# Design review: a nanobody against a Planctomicrobium piriforme protein

The target is the "protein required for attachment to host cells" from Planctomicrobium piriforme, or possibly one domain of it.

Target sequence: MSYRREPRISNDTWILVADRAHAVVYHSIWPELAKLEPVQSLNHPEGSAHRDDVLTDRPGRFAAPGVPMQSGEPQTDFRHRTANDFAVELVDRLEQGRNNNEFGRLIVVAPPLFLGVLRDRYSAPLAKTIVLELDKELAEASTPEIADHVRQHLAEAVATT

Starting nanobody, numbered sequentially along the chain: QVQLVETGGGLVQAGGSLRLSCAASGNIRSIIVMGWFRQAPGKQRELVAAILSDEYTRYADSVKGRFTISRDNTKGSVYLQMNSLKPEDTAVYYCAALVQNYSGELKNYWGRGTQVTVSS

The two are predicted to dock like this:
Amino acid sequence: MSYRREPRISNDTWILVADRAHAVVYHSIWPELAKLEPVQSLNHPEGSAHRDDVLTDRPGRFAAPGVPMQSGEPQTDFRHRTANDFAVELVDRLEQGRNNNEFGRLIVVAPPLFLGVLRDRYSAPLAKTIVLELDKELAEASTPEIADHVRQHLAEAVATT
Amino acid sequence: QVQLVETGGGLVQAGGSLRLSCAASGNIRSIIVMGWFRQAPGKQRELVAAILSDEYTRYADSVKGRFTISRDNTKGSVYLQMNSLKPEDTAVYYCAALVQNYSGELKNYWGRGTQVTVSS
């Protein structure tokens, strides 16, 4: 005879609401998802705000005759690298929270592209805490608005699995 | 891990009312959402109404204003009050629960269904 004990899942719930430049981690006590308390705000200045810098001094550059222009090089995918850097920071914070038993359930809200960047970085134990991923741009939304979207999509999730 | 039992189905004249009940047992603390679905002959199963543990509700457009989902937090039961019934509401009605399983994945559990028949 075999059987499994049910794991205990803490009622502490984190809701990450992020885009590539801003994130807020909210806390709720399951099942009261309408009451969201911010835990931490994180910001990652866009690469566009990086000054360019820009440059303090700038030598002229020009191709001499006969020198081929380099081809095939990436434009800049600086925004991609910046999003990856922020995702590392966010996932590290989520992993710290999980390791410190600050939540048992995780909800992730982010635009579709950034959700994919985050997914690439989750550890398996962290991924197992996720009860909902919502591909919405809600980083500047009010807490009632966030709560309504989350609850609406949880209600719909009963149909999709 | 979760068992769901529906009661309250039956035959009713158009314009009439029925109340469906669903009792959940087992590890009900792992339930995230409970709801009612229906399936008419030859059609796909569709959501009728869902309710979260904080009593947030969602309804299919076709039943909004006529059907009400509710829950009894002390008993772990969910109910569907169906008013102004139409022949188009004829279907097998299923209670369903969305549960987070041991591996962290979301999984549905379903009752066996109860027949609702609305005659004209």

All structures and binding changes here come from computational predictions, and none has been measured.

## 1. Y56K + L98D

The binder's Y56, in CDR2, rests against target R151 and Q152, while L98, in CDR3, meets target A157 and V158. With a charged residue at each position, the design comes out far behind the start in the prediction, and both mutations are dropped.

The binder cannot be placed reliably on the target, so there are no new contacts to interpret. Aspartate beside nonpolar side chains and lysine beside a positive arginine could both be costly, but their effects cannot be separated.

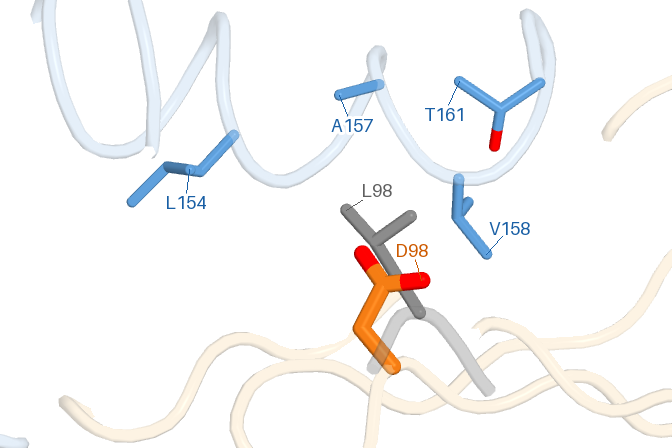
L98D laid onto the earlier design's pose, with the old side chain gray, the new one orange, and target L154, A157, V158 and T161 blue. Throughout, dashed lines are the polar contacts of just the one model drawn; only those that persist from model to model count as bonds in the text.

## 2. R58V + G104L

In the binder's CDR2, R58 lies against target Q152 and forms a salt bridge with E156. Binder G104, in CDR3, only grazes target K128 and I130. Predicted affinity rises sharply with the two mutations, making this the best design so far.

V58 gives up the salt bridge and touches target Q152 and A155, while L104 reaches across target I9, R105, T129 and V131. Binder S53 and D54 also pick up contacts with target E32. Leucine plausibly buries surface that glycine leaves open, though valine may share the credit.

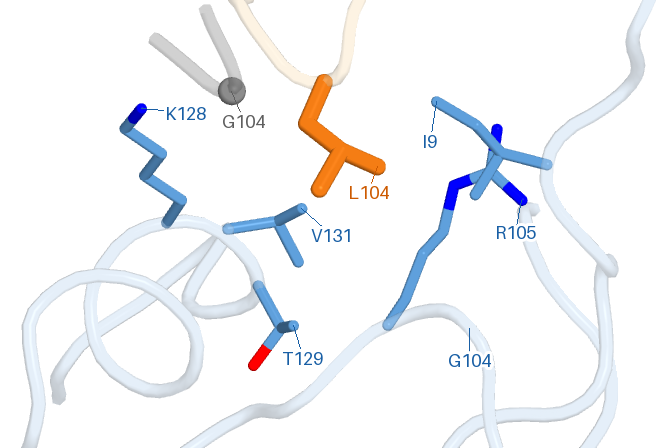
The binder's G104L mutation, with target I9, R105, K128, T129 and V131.

## 3. N108T

Binder N108, late in CDR3, hydrogen-bonds to the backbone of target V158 and touches T161. Threonine here outperforms the best design so far in silico and is carried forward.

T108 keeps the backbone bond and now rests against V158 itself. Its hydroxyl and methyl groups may suit a spot where a polar backbone adjoins a hydrophobic side chain. Contacts also shift in CDR1 and CDR2, so the gain need not be entirely local.

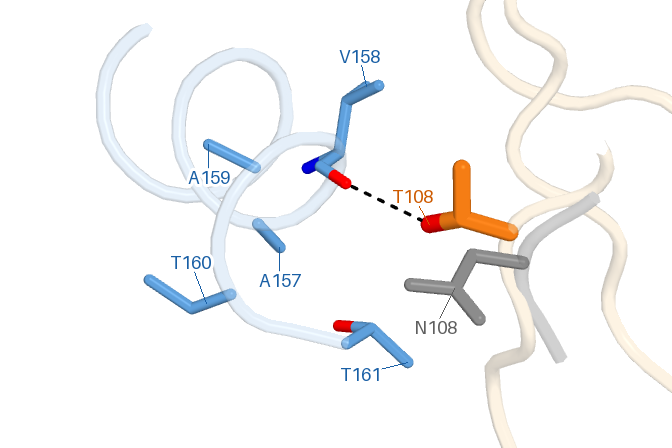
N108T beside the target stretch from A157 to T161.

## 4. L98N

The binder's L98 now sits among target L154, A157, V158 and T161. Predicted affinity falls when asparagine replaces it, so leucine stays.

N98 still touches V158 and gains a hydrogen bond to T161, but loses L154 and A157. The new bond apparently does not repay the loss of hydrophobic contact along this helix.

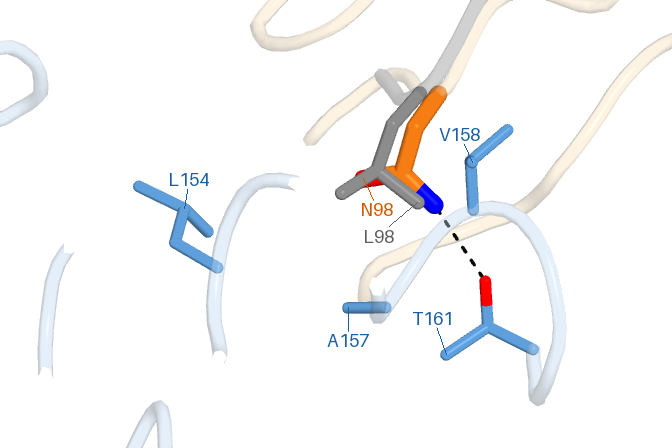
L98N with target L154, A157, V158 and T161.

## 5. Y102I

Y102, in the binder's CDR3, makes only glancing contact with target I9. Swapping it for isoleucine leaves predicted affinity about the same, and the mutation is not kept.

I102 is just as marginal against I9. Neither side chain buries much target surface, which probably explains why the exchange matters so little.

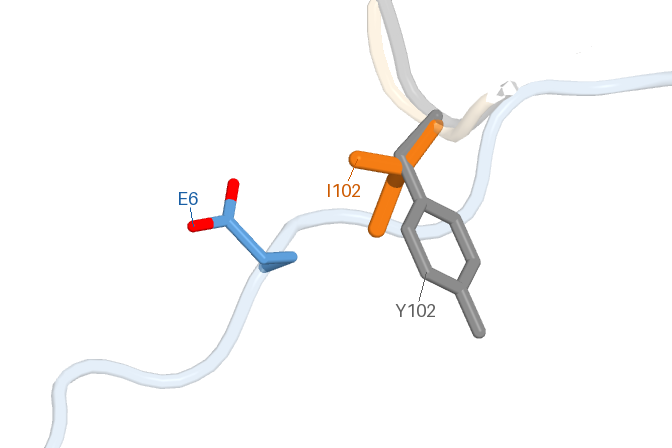
Y102I, shown with target E6.

## 6. I32Y + V58R

Binder I32, in CDR1, touches target W30, P31 and L154, and binder V58 touches target Q152 and A155. Enlarging the first and returning the second to arginine gives a design that underperforms heavily in silico. Neither change is retained.

Y32 keeps its neighbors and adds a hydrogen bond to the P31 backbone. R58 meets Q152 and A155 without recovering its original salt bridge, and binder V33 loses target A155. Crowding by either larger residue could be responsible, but the contacts do little to explain so large a drop.

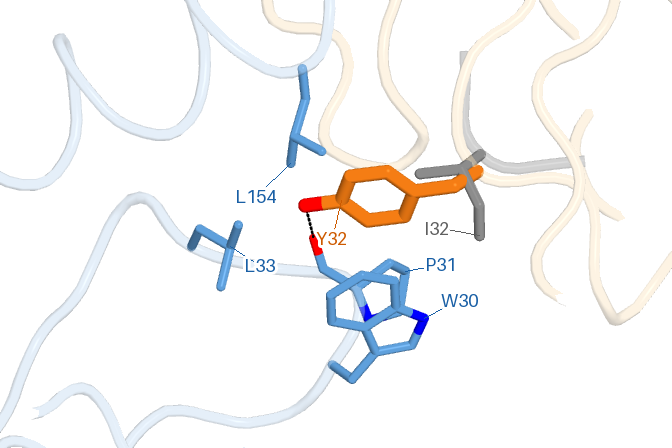
I32Y with target W30, P31, L33 and L154.

## 7. L98Y

Tyrosine replaces binder L98, which contacts target L154, A157, V158 and T161. The design lands far behind the best design so far in the prediction and is set aside.

Y98 touches the same residues, while binder I32 loses target L154 and CDR2 gains some contacts. These shifts offer no clear explanation. The rigid ring and its hydroxyl may fit poorly in a space that suits leucine, which would make shape important here alongside hydrophobicity.

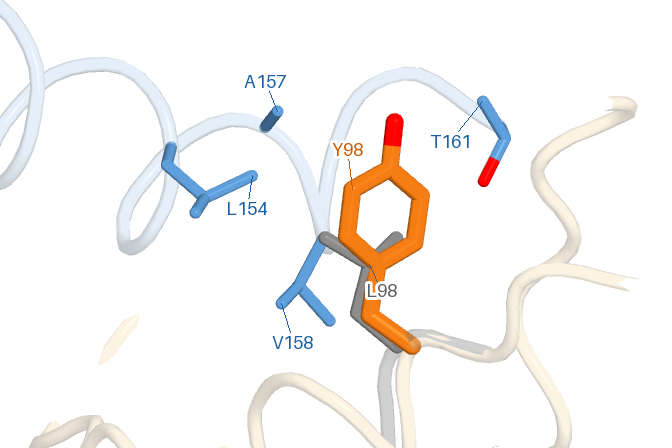
L98Y against target L154, A157, V158 and T161.

## 8. Y56S

In the best design so far, binder Y56 leans on target R151. Shortening it to serine lowers predicted affinity, so tyrosine remains.

S56 hydrogen-bonds to R151 instead of lying against it, and binder V33 and L52 both lose target A155. A broad ring can cover the long arginine side chain, and that cover seems more useful than a small polar contact.

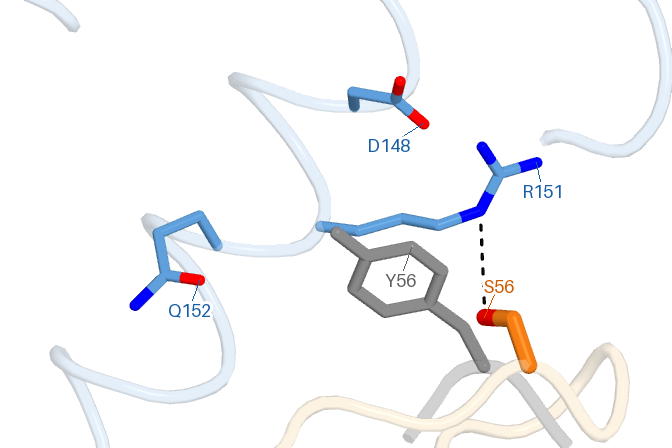
Y56S near target D148, R151 and Q152.

## 9. Y102N + L104K

Both mutations fall in the binder's CDR3, where Y102 skims target I9 and L104 covers target I9, R105, T129 and V131. Together they underperform in silico and are discarded.

N102 remains peripheral, while K104 keeps I9 and T129 but loses R105 and V131. Lysine is the likelier cause, since it brings a positive charge near R105 and position 102 has already tolerated a substitution. The paired change leaves that unproven.

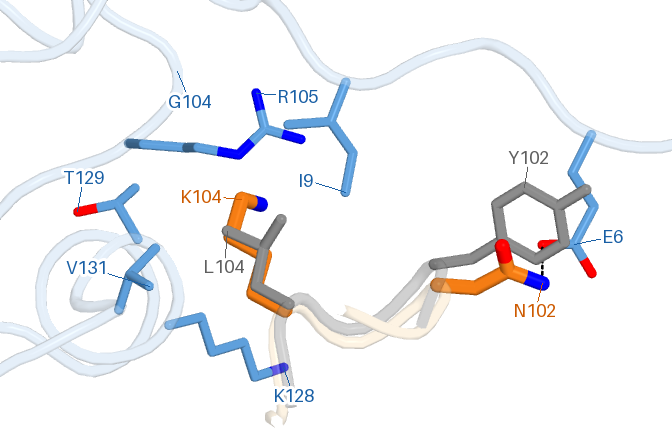
Y102N + L104K, with target E6, I9, R105, T129 and V131.

## 10. Y56F + L104G

This design removes the hydroxyl from binder Y56, which touches target R151, and the side chain from binder L104, which spans target I9, R105, T129 and V131. It comes out behind in the prediction and is not kept.

F56 contacts both D148 and R151 on the target. The glycine retains only a faint contact with I9, and binder L98 loses target A157. Uncovering the patch beneath leucine is the most plausible cost, although this design does not isolate it.

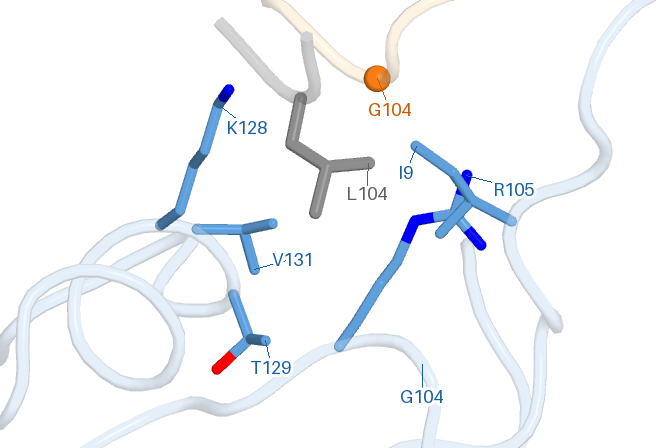
The binder's L104G mutation, facing target I9, R105, T129 and V131.

## 11. I32V

Binder I32 lies against target W30, P31 and L154, and valine trims it by one carbon. Predicted affinity rises, so I32V joins R58V, G104L and N108T in the best design so far.

V32 retains the same partners. In the binder's CDR2, A50 regains target A155, S53 hydrogen-bonds to target E32, and Y56 bonds to the backbone of target D148. The smaller side chain may let the neighboring loop settle more closely onto the target.

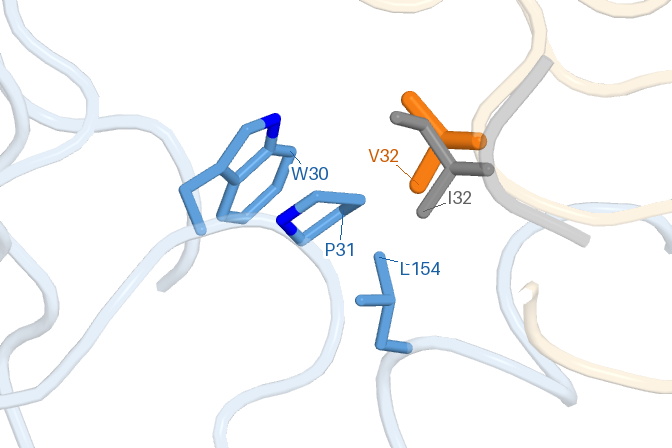
I32V beside target W30, P31 and L154.

## 12. Y56F

Binder Y56 now lies along target D148, R151 and Q152, with hydrogen bonds to the side chain and backbone of D148. Phenylalanine comes out roughly level in the prediction, and tyrosine is retained.

F56 loses the D148 interactions but stays against R151 and Q152. This suggests that the ring supplies most of the value at this position, with the hydroxyl adding little.

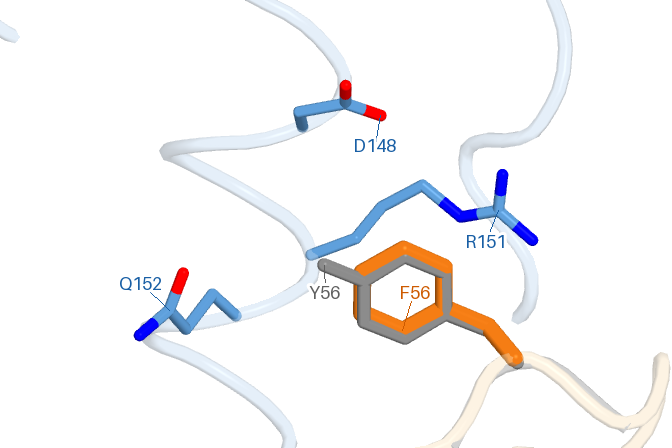
Y56F with target D148, R151 and Q152.

## 13. Y56Q

Glutamine takes the place of binder Y56, which bonds to target D148 and covers R151 and Q152. The design underperforms in silico and is dropped.

Q56 touches only R151, and binder V33, A50 and L52 all lose target A155. The pattern resembles that of serine: without an aromatic ring at position 56, nearby binder residues appear to sit less snugly on the helix.

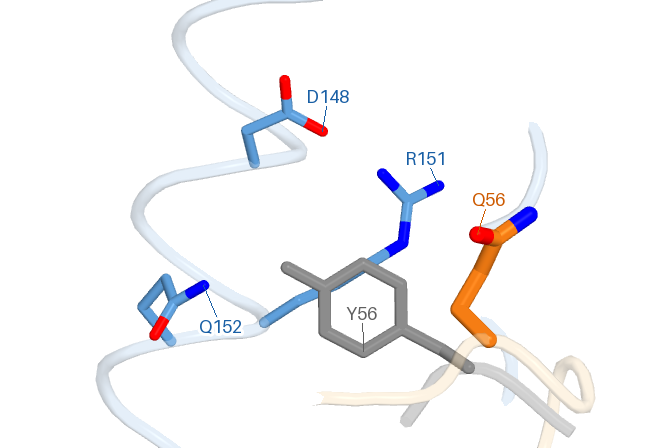
Y56Q alongside target D148, R151 and Q152.

## 14. A96Y

A96, at the base of the binder's CDR3, scarcely reaches target V158. With tyrosine in its place, predicted affinity falls, so alanine stays.

Y96 gains a hydrogen bond to the backbone of target A155, and binder T108 gains one to that of target A159. However, binder V33, F37 and L52 lose target V158, A159 and R151, respectively. The bulky ring probably disturbs a fit that is worth more than the added bonds.

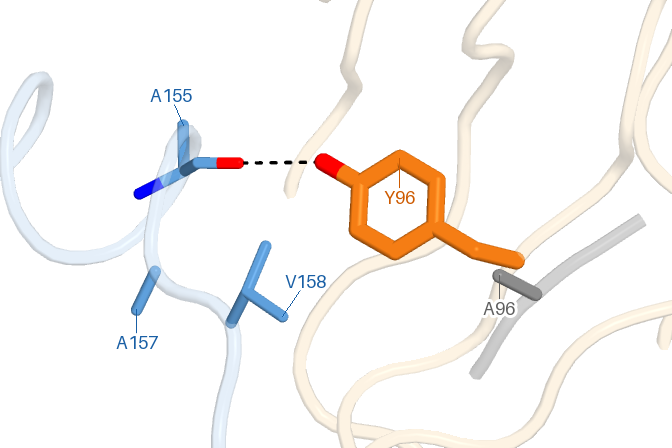
A96Y near target A155, A157 and V158.

## 15. Y56F + L104V

Binder Y56 contacts target D148, R151 and Q152, while binder L104 contacts target I9, R105, T129 and V131. Trimming them to phenylalanine and valine puts the design behind in the prediction, and neither mutation is adopted.

F56 keeps its neighbors without the hydrogen bonds. V104 no longer reaches R105, although binder L106 gains target W30 and V131. Because Y56F alone is neutral in the same background, the loss points to L104V. Valine seems too short to span this patch.

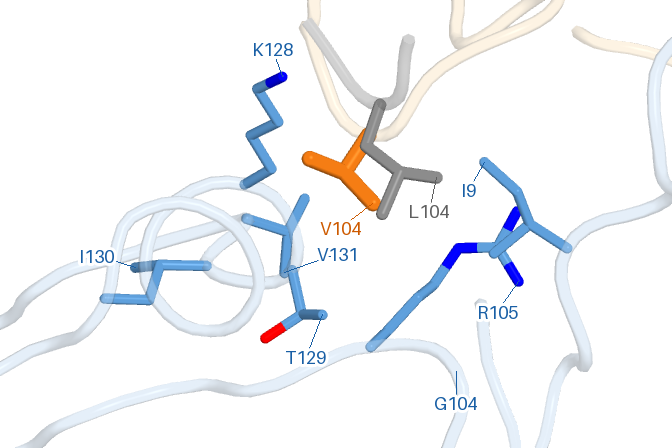
L104V with target I9, R105, T129, I130 and V131.

## 16. S53T

S53, in the binder's CDR2, hydrogen-bonds to target E32. Predicted affinity is essentially unchanged with threonine, and serine stays.

T53 makes the same bond. Its extra methyl group appears to find neither a useful contact nor an obstacle.

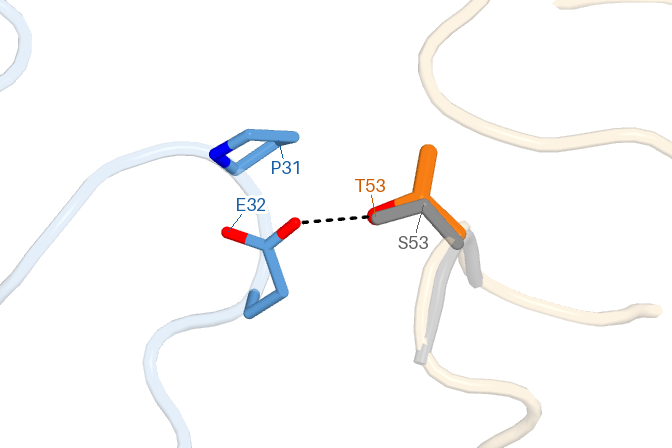
S53T beside target P31 and E32.

## 17. Q100F

Binder Q100, in CDR3, rests against target W30 and hydrogen-bonds to both W30 and R105. Predicted affinity falls steeply with phenylalanine, and the mutation is rejected.

F100 touches target W30 and V131 but cannot form those bonds. Binder V32 also loses target P31, and binder V33 and A50 lose target A155. Both the missing polar interactions and the added bulk may contribute.

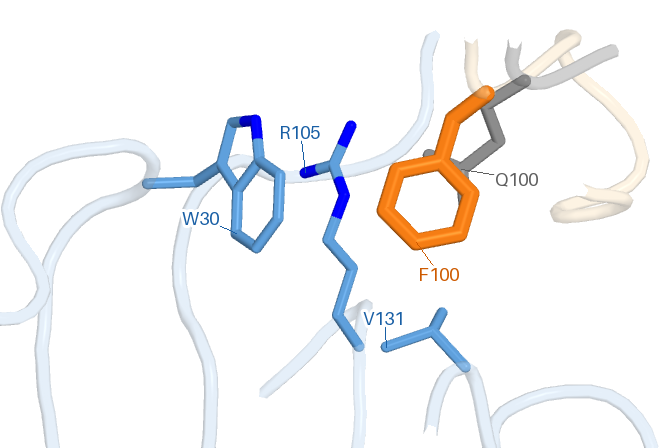
Q100F with target W30, R105 and V131.

## The resulting design and what the target favors

The best design overall is design 11, carrying I32V + R58V + G104L + N108T. It comes out far ahead of the start in the prediction, with a confidently modelled interface.

Final sequence: QVQLVETGGGLVQAGGSLRLSCAASGNIRSIVVMGWFRQAPGKQRELVAAILSDEYTVYADSVKGRFTISRDNTKGSVYLQMNSLKPEDTAVYYCAALVQNYSLELKTYWGRGTQVTVSS

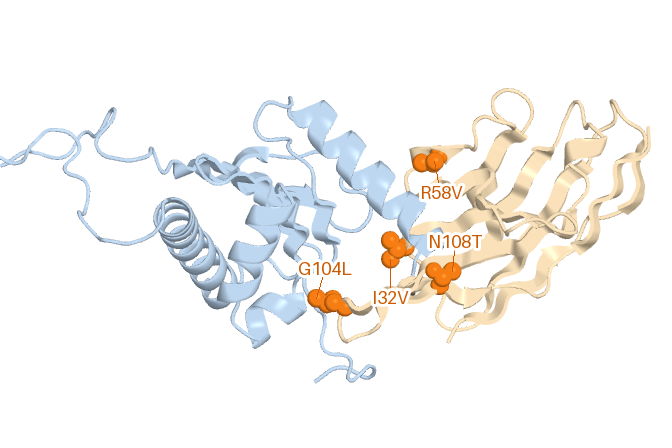
The whole final complex, with the target pale blue, the binder pale orange and the side chains that differ from the start as orange spheres.

The predictions favor closely fitting hydrophobic side chains along the target helix from R151 to A159, which binder V33, F37, A50, L52, V58 and L98 cover. Leucine is preferred at 98 over both asparagine and tyrosine. Valine suits position 32, against target W30 and P31, and threonine suits 108, beside target V158. Leucine is also favored at 104, where it spans target I9, R105, T129 and V131, though the evidence for positions 58 and 104 comes from paired mutations.

At binder position 56, the predictions favor an aromatic ring against target R151, with the hydroxyl optional. At 100 they favor glutamine, which bonds to target W30 and R105, over phenylalanine. Position 53 accepts serine or threonine, and 102 accepts tyrosine or isoleucine. The salt bridge from binder D54 to target R151 is present in the starting and final models, but its contribution is untested.

The changes to avoid, by these predictions, are bulky rings at 96, 98 and 100, polar residues at 98, loss of the ring at 56, and probably a shorter or positively charged side chain at 104. A new hydrogen bond is generally a poor trade when it costs hydrophobic contact with the helix.